Q: The target is an ADF-H domain-containing protein from Pooideae. Its sequence is: MANASSGAGVHDDCNLRFVELKSKRLHRFITYKLENQKEIVVENIGERTATYEDFVSKLPENDCRFAVYDFDFFTAEDVPKSRIFYIFWSPDTAKVRSKMLYASSNEKFKRMLDGIQVEMQATDPSEISIDEIKDRAR

The starting minibinder is: RRRRRLGGAGDEEDEEEIAEFLYEDYRASKREDPGYSEDDRRERARELLRLMGFRDDDDVNYMLRRFERFVRRVERQ

Backbone model:
């Protein structure tokens, strides 16, 4: 049993905007960041018209982020489906302290976002290519 | 096999900083749950190391050994 409580606090907007994405389908994606090394806050919100490339462009090269992405696709039977992805972005070039702080906050934050269907970690853009997303959605 | 993720100057300082952070995480968990075991600590540390980018089992195990040495050192008092 790993009941860690050392993670950062979580601003109320984090879950509020996630519920808008999940239940009202108002957003394509949300990125989250640690503010002042103490609190997770909403950073960017992508509109439903945002492309996957728009989303990836919001992930900093040298810092960590948490993100959710509502991915739409069609099954082999042409049935429309969606999957809500949770992405832990932890690039190799991020500072060690940032990697540590985000890593320790990951489980607590993820648990607060009820309804995540696919979880991914990425250390570089190739690990979250659109092909990777498609493979994981099935 | 060389640990490419940690290469370069300052690796020892980073490793010590990581061990200290893992220990602080353990102490916080223990405060909240006095039944938090050494197995729980080890499993959590492994999880955190993988989230920080330690992908190779050898790299994770190296850092776990360093962490366990840190714990013994700090708690020897």
């Amino acid at each position: 049993m790993a009941n860690a409580s050392s993670g950062a606090g979580v601003h109320d907007d984090c879950n509020l905007r996630f519920v808008e994405l999940k239940s009202k389908r108002l957003h394509r994606f949300i990125t989250y960041k640690l503010e002042n090394q103490k609190e997770i806050v909403v950073e960017n919100i992508g509109e439903r018209t945002a492309t996957y490339e728009d989303f990836v462009s919001k992930l900093p090269e040298n810092d960590c982020r948490f993100a959710v992405y509502d991915f739409d696709f069609f099954t082999a039977e042409d049935v429309p489906k969606s999957r809500i992805f949770y992405i832990f972005w932890s690039p190799d070039t991020a500072k060690v302290r940032s990697k540590m702080l985000y890593a320790s906050s990951n489980e607590k934050f993820k648990r607060m976002l009820d309804g995540i269907q696919v979880e991914m970690q990425a250390t570089d853009p190739s690990e979250i290519s659109i092909d990777e997303i498609k493979d994981r959605a099935r | 096999r060389r640990r490419r993720r940690l290469g370069g100057a300052g690796d020892e300082e980073d490793e010590e900083e990581i061990a200290e952070f893992l220990y602080e995480d353990y102490r916080a968990s223990k405060r909240e749950d006095p039944g938090y075991s050494e197995d729980d600590r080890r499993e959590r540390a492994r999880e955190l190391l993988r989230l920080m980018g330690f992908r190779d089992d050898d790299d994770v195990n190296y850092m776990l050994r360093r962490f366990e040495r840190f714990v013994r050192r700090v708690e020897r008092q």

A: Every structure and outcome here is computed rather than measured, so anything said about binding is a prediction.

Q: The first mutant is V71T. V71 lies in the binder's third helix and has no lasting contact with the target. What does threonine do there?

A: The edit is predicted to be harmless but no help, and the starting design remains the baseline. T71 does not reach the target either. Elsewhere, binder F21 loses its packing against target L101 and binder D25 its hydrogen bond to target S6, with no evident cost.

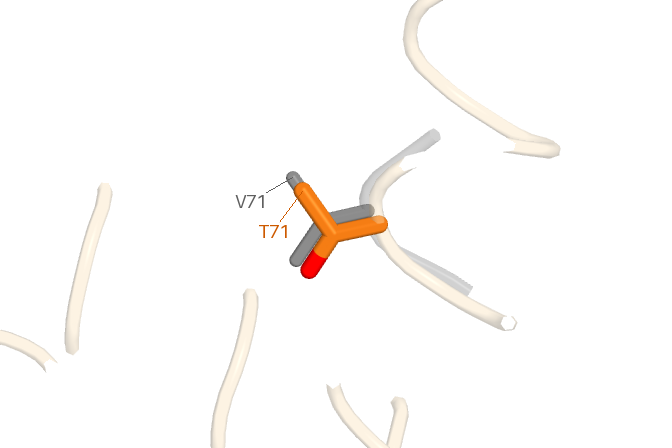
V71T, with no target residue near enough to draw; in the close-ups the old side chain is gray, the new one orange and target residues blue. Throughout, dashed lines are the polar contacts of just the one model drawn; the text follows the consensus of the predictions, so the two can differ.

Q: What about L51H? This leucine in the binder's second helix rests against target F88, A103 and N106, and its backbone hydrogen-bonds to target Q121.

A: Predicted affinity falls sharply, so the edit is dropped. H51 keeps the backbone bond and still meets F88 and A103, but it loses N106, and the bond from binder D25 to target S6 disappears. A rigid, polar ring probably sits poorly against the nonpolar side chains of F88 and A103.

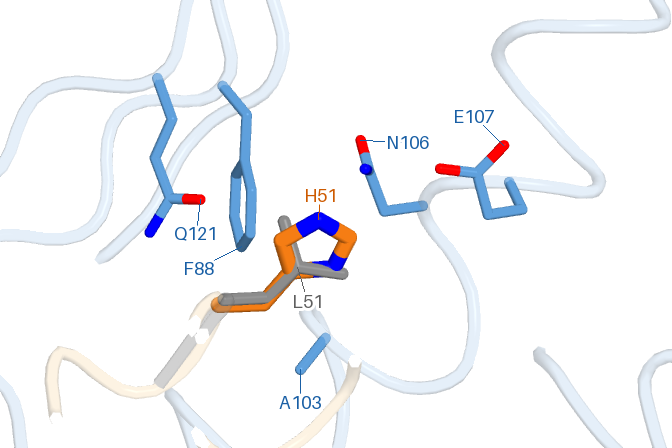
L51H beside target F88, A103, N106, E107 and Q121.

Q: And L51R, replacing that same leucine against target F88, A103 and N106?

A: This is computed to be strongly unfavorable, and leucine stays. Arginine also retains F88, A103 and the backbone bond to Q121 while losing N106. In addition, it brings a positive charge close to target K110. Repulsion may contribute, but the histidine result suggests a broader difficulty with bulky polar groups at this site.

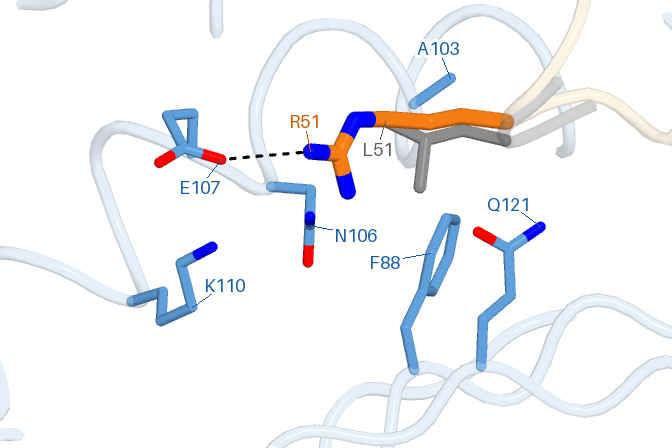
L51R with target F88, A103, N106, E107, K110 and Q121.

Q: G53A adds a methyl group in the loop after the binder's second helix, where the glycine only grazes target Q121. How does it fare?

A: The modelled interaction gets much weaker, and the baseline keeps its glycine. A53 brushes target D92, Q121 and T123, contacts too faint to explain the loss. Glycine can adopt backbone angles that strain other residues, so one possibility is that the turn out of the helix depends on that freedom.

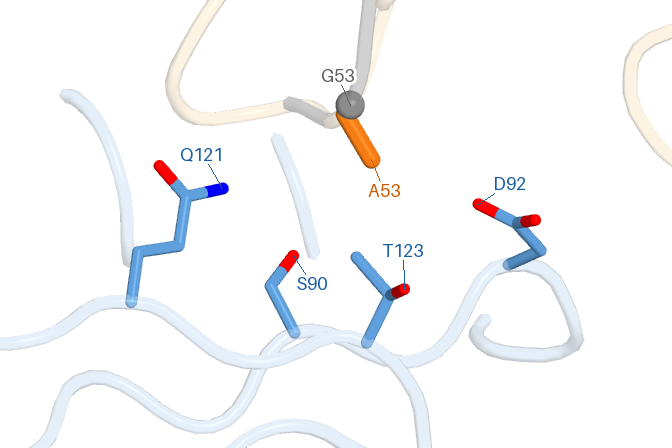
G53A near target S90, D92, Q121 and T123.

Q: Binder M52, at the end of the second helix, lies against target K99 and M100. What happens with M52K?

A: It is predicted to be very harmful and is discarded. K52 still lies against both residues and adds a backbone hydrogen bond to K99. The binder's first helix rearranges its contacts: E17 moves from target M100 to V96, F21 picks up target R97, and L22 meets M100. Binder R55 also loses its hydrogen bond to target T123. Lysine has roughly methionine's reach, but its charged tip is likely costly beside a nonpolar methionine and another lysine.

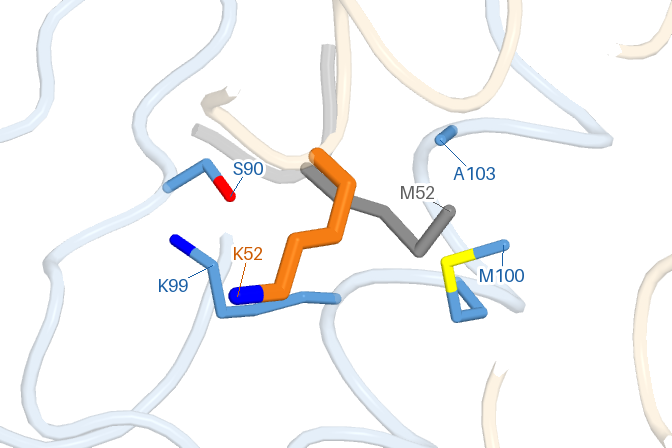
M52K among target S90, K99, M100 and A103.

Q: L51G takes away the binder side chain that touches target F88, A103 and N106. What is the result?

A: Predicted affinity hardly moves, and the baseline is unchanged. G51 gives up the side-chain packing, while its backbone hydrogen-bonds to both Q121 and S90 of the target. The new bond may offset the lost packing. With histidine and arginine in mind, the inference is that this site copes better with no side chain than with a large polar one.

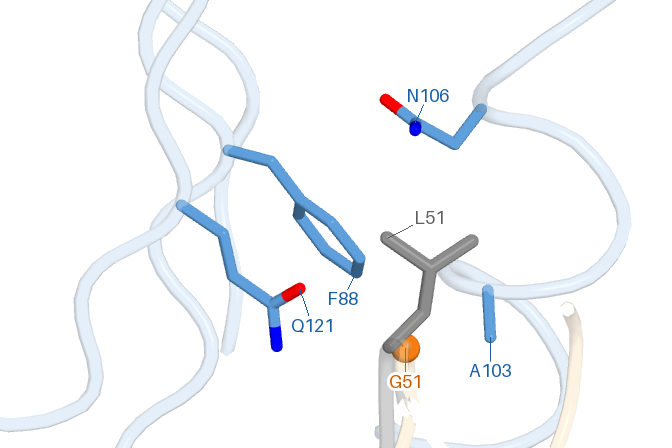
L51G with target F88, A103, N106 and Q121.

Q: S29L is in the binder's first helix, where the serine just skims N3, near the target's N-terminus. What does leucine bring?

A: The modelled interaction gets stronger, and this mutant becomes the baseline. L29 makes light contact with target S6 instead. A longer nonpolar side chain may give the target's N-terminal segment something to lean on, and leucine also favors a helix more than serine does. So faint a contact does not settle the reason.

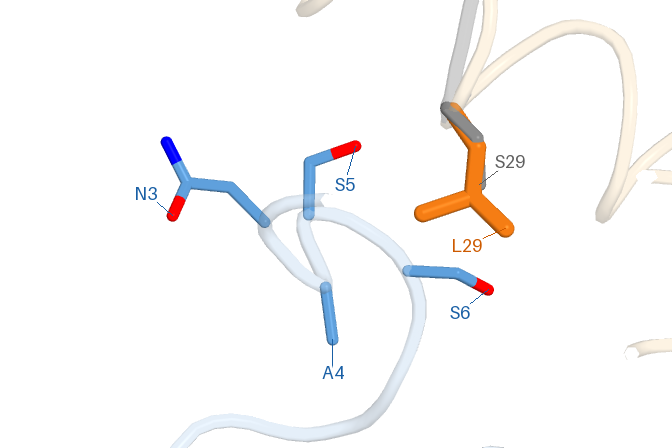
S29L alongside target N3, A4, S5 and S6.

Q: With L29 in place, what does D39A do? The aspartate is in the binder's second helix and has no steady partner on the target.

A: The edit is computed to be neutral and is not carried forward. A39 has no partner either, which suggests that this position and its negative charge matter little to the interface.

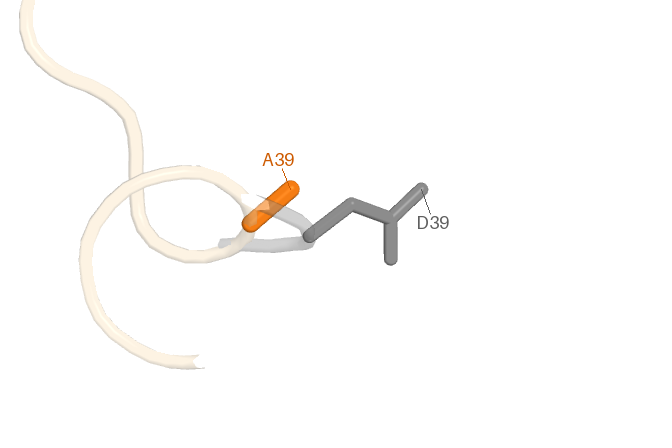
D39A, with no target residue close enough to show.

Q: L48I swaps leucine for its isomer in the binder's second helix, where L48 presses against target A103 and S104. Does that register?

A: It is predicted to be helpful, so I48 joins L29 in the baseline. Isoleucine touches the same residues, and the contacts alone do not account for the gain. It stays nonpolar but branches closer to the backbone, a shape that may fit more snugly over the small side chains on this stretch of target helix.

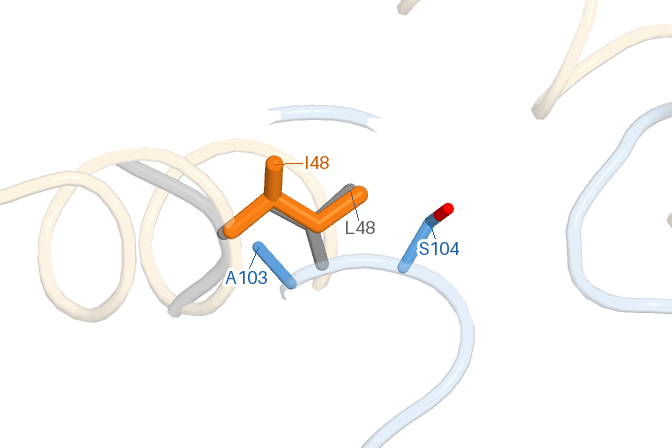
L48I against target A103 and S104.

Q: In the loop after the second helix, binder R55 forms a salt bridge with target E127. How does R55K compare?

A: The modelled interaction is about as strong as before, and arginine stays. K55 preserves the salt bridge, and it also rests on target T123 and hydrogen-bonds to it. Either positive side chain seems able to serve E127, with no clear reward for the extra contact.

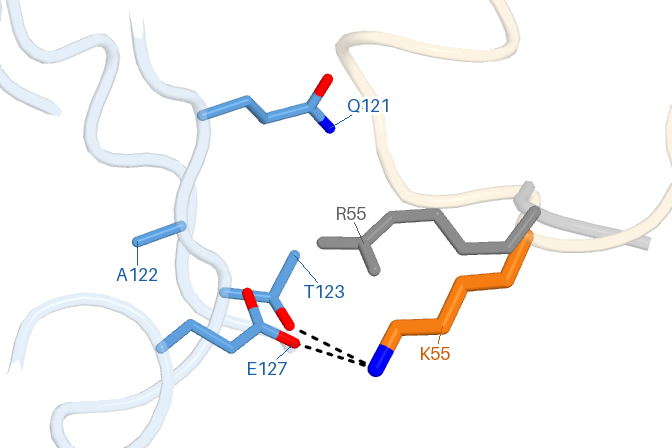
R55K with target Q121, A122, T123 and E127.

Q: What about G10L, in the loop before the binder's first helix? The glycine makes no consistent target contact.

A: Predicted affinity stays about level, so the edit is left out. L10 grazes target V96, while binder L6 settles against target K99 and binder L29 against target S5. The loop may be too mobile for an added nonpolar contact to count for much.

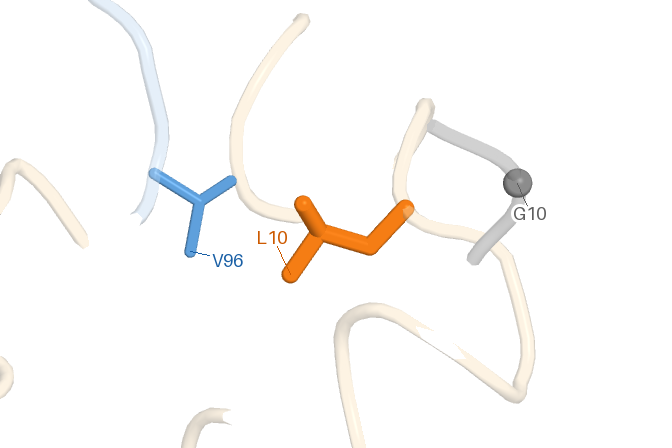
G10L near target V96, with the old binder laid onto the new pose.

Q: Binder R44, in the second helix, lies against target S104 and hydrogen-bonds to its backbone. What comes of R44Y?

A: That is computed to be unfavorable, and R44 is kept. Tyrosine loses the hydrogen bond and only brushes S104, and binder L29 no longer rests on target S6. Arginine's long, flexible chain can probably deliver a hydrogen-bond donor to the backbone carbonyl in a way that a stiff aromatic ring cannot.

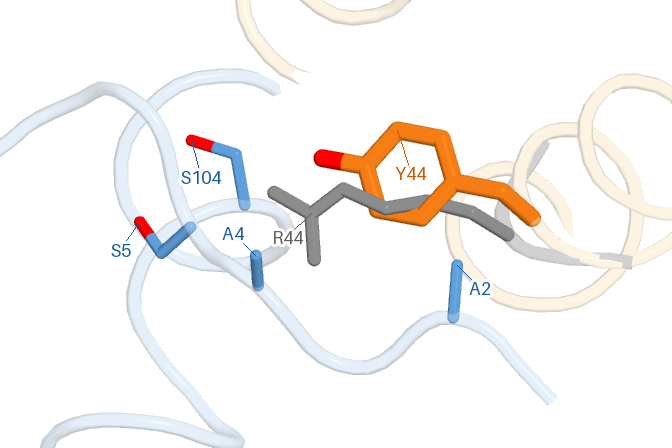
R44Y with target A2, A4, S5 and S104.

Q: L6M changes the binder's N-terminal loop, where the leucine makes only glancing contact with target V96. Any effect?

A: It is predicted to be harmless, without a gain, and the baseline stands. M6 has no stable contact with the target. Losing the touch on V96 apparently costs little, consistent with a loop that contributes little to the interface.

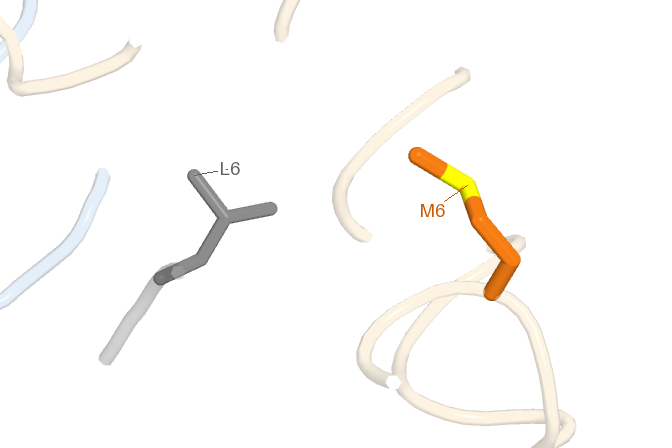
L6M, with the old binder laid onto the new pose and no target residue near enough to draw.

Q: E43R reverses a charge in the binder's second helix, at a residue with no lasting target contact. How does that turn out?

A: The modelled interaction is essentially unchanged, so glutamate remains. R43 also finds no partner, although binder F21 gains contact with target S5. Unlike its neighbor R44, this position seems too far out of the interface for its side chain to matter.

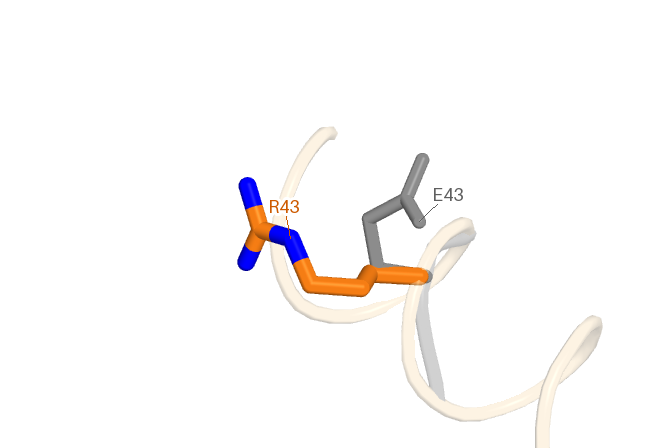
E43R, with no target residue within drawing range.

Q: And E24A, in the binder's first helix? The glutamate has no steady hold on the target.

A: Predicted affinity is much the same, and the edit is not adopted. A24 forms a backbone hydrogen bond with target S5, and binder D25 gains both a backbone bond and packing with that serine. The target's N-terminus may be flexible enough to form such contacts with little net benefit.

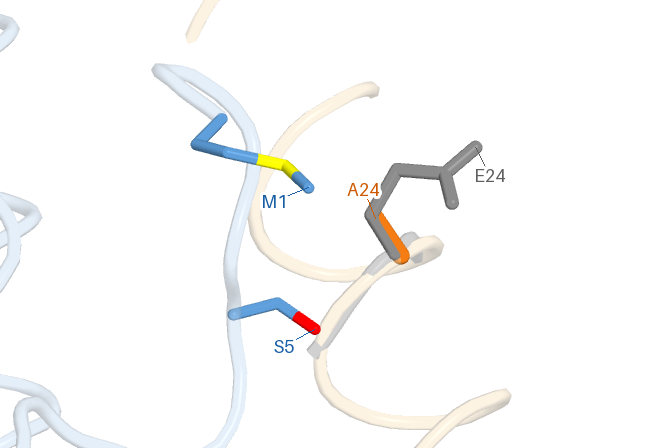
E24A beside target M1 and S5.

Q: Binder R5, in the N-terminal loop, lightly touches target K99. What does R5S do?

A: It is computed to be neither favorable nor unfavorable, so the baseline holds. The new serine makes a backbone hydrogen bond with target K99, while binder L29 loses its packing on target S6. Removing a positive charge near a lysine might be expected to help, but the original contact was probably too slight to matter.

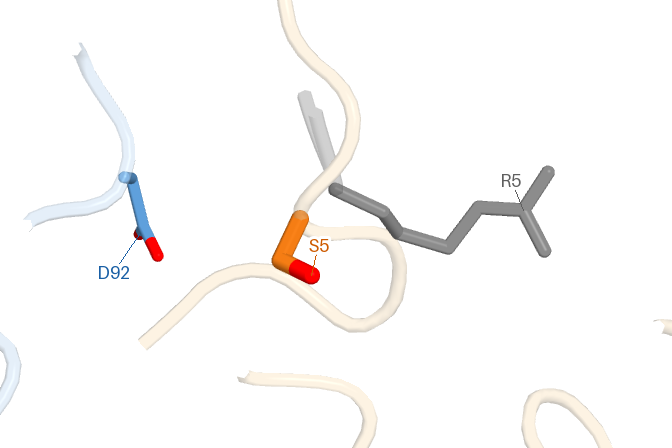
R5S with target D92.

Q: V71T comes up again, now on the baseline carrying L29 and I48. The valine in the third helix still has no regular target contact. What happens here?

A: Again the edit is predicted to be harmless, and valine stays. T71 remains off the interface. Binder E24 gains a backbone hydrogen bond to target S5 and binder D25 packs against that serine, shifts that more likely reflect a mobile target terminus than any direct effect of threonine.

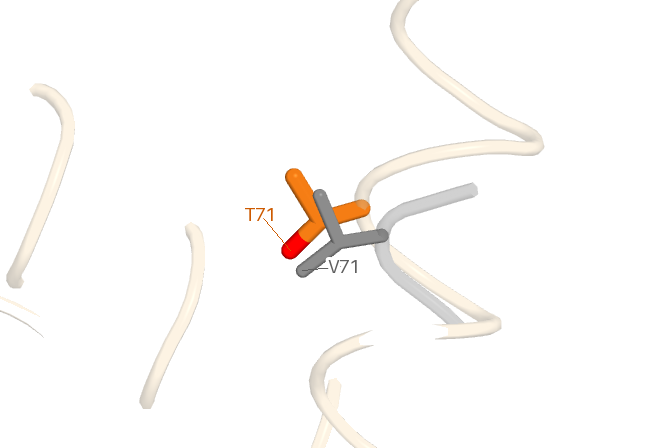
V71T on the updated baseline, with no target residue close enough to appear.

Q: Which design comes out best overall?

A: It is the one carrying S29L and L48I. Its predicted affinity is far above that of the starting design, and its interface is modelled with confidence. Its sequence is: RRRRRLGGAGDEEDEEEIAEFLYEDYRALKREDPGYSEDDRRERAREILRLMGFRDDDDVNYMLRRFERFVRRVERQ

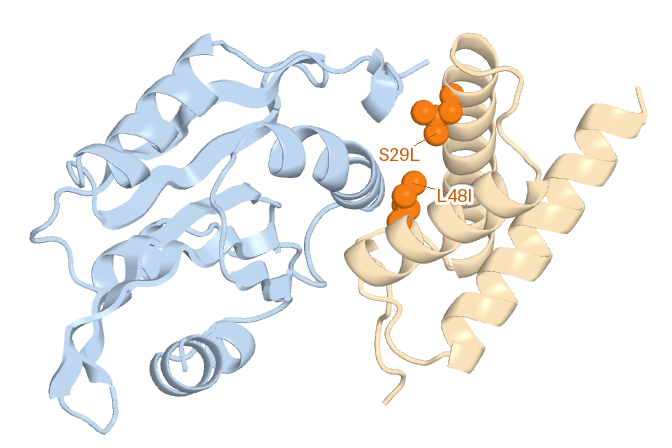
The whole final complex, with the target pale blue, the binder pale orange and the side chains that differ from the start as orange spheres.

Q: What does this target want from a binder?

A: The predictions favor mostly nonpolar cover for the target helix running from V96 to E107. From the binder's first helix, D14 and I18 meet V96, E17 and I18 meet M100, and F21 lies across M100, L101 and S104, though no mutant tests those positions. From the second helix, the preferred residues are isoleucine at 48 over A103 and S104, and methionine at 52 against K99 and M100. Binder position 51, facing F88, A103 and N106, does well with leucine and tolerates glycine.

Around that core, the predictions favor leucine at binder position 29 near target S6, arginine at 44 bonding to the backbone of target S104, glycine at 53, and arginine or lysine at 55 facing target E127. The backbones of binder residues 50 and 51 hydrogen-bond to target Q121.

They argue against bulky polar or positive side chains at binder position 51, lysine at 52, alanine at 53 and tyrosine at 44. The edits in the binder's N-terminal loop and at positions 24, 39, 43 and 71 make little predicted difference, even when they add contacts.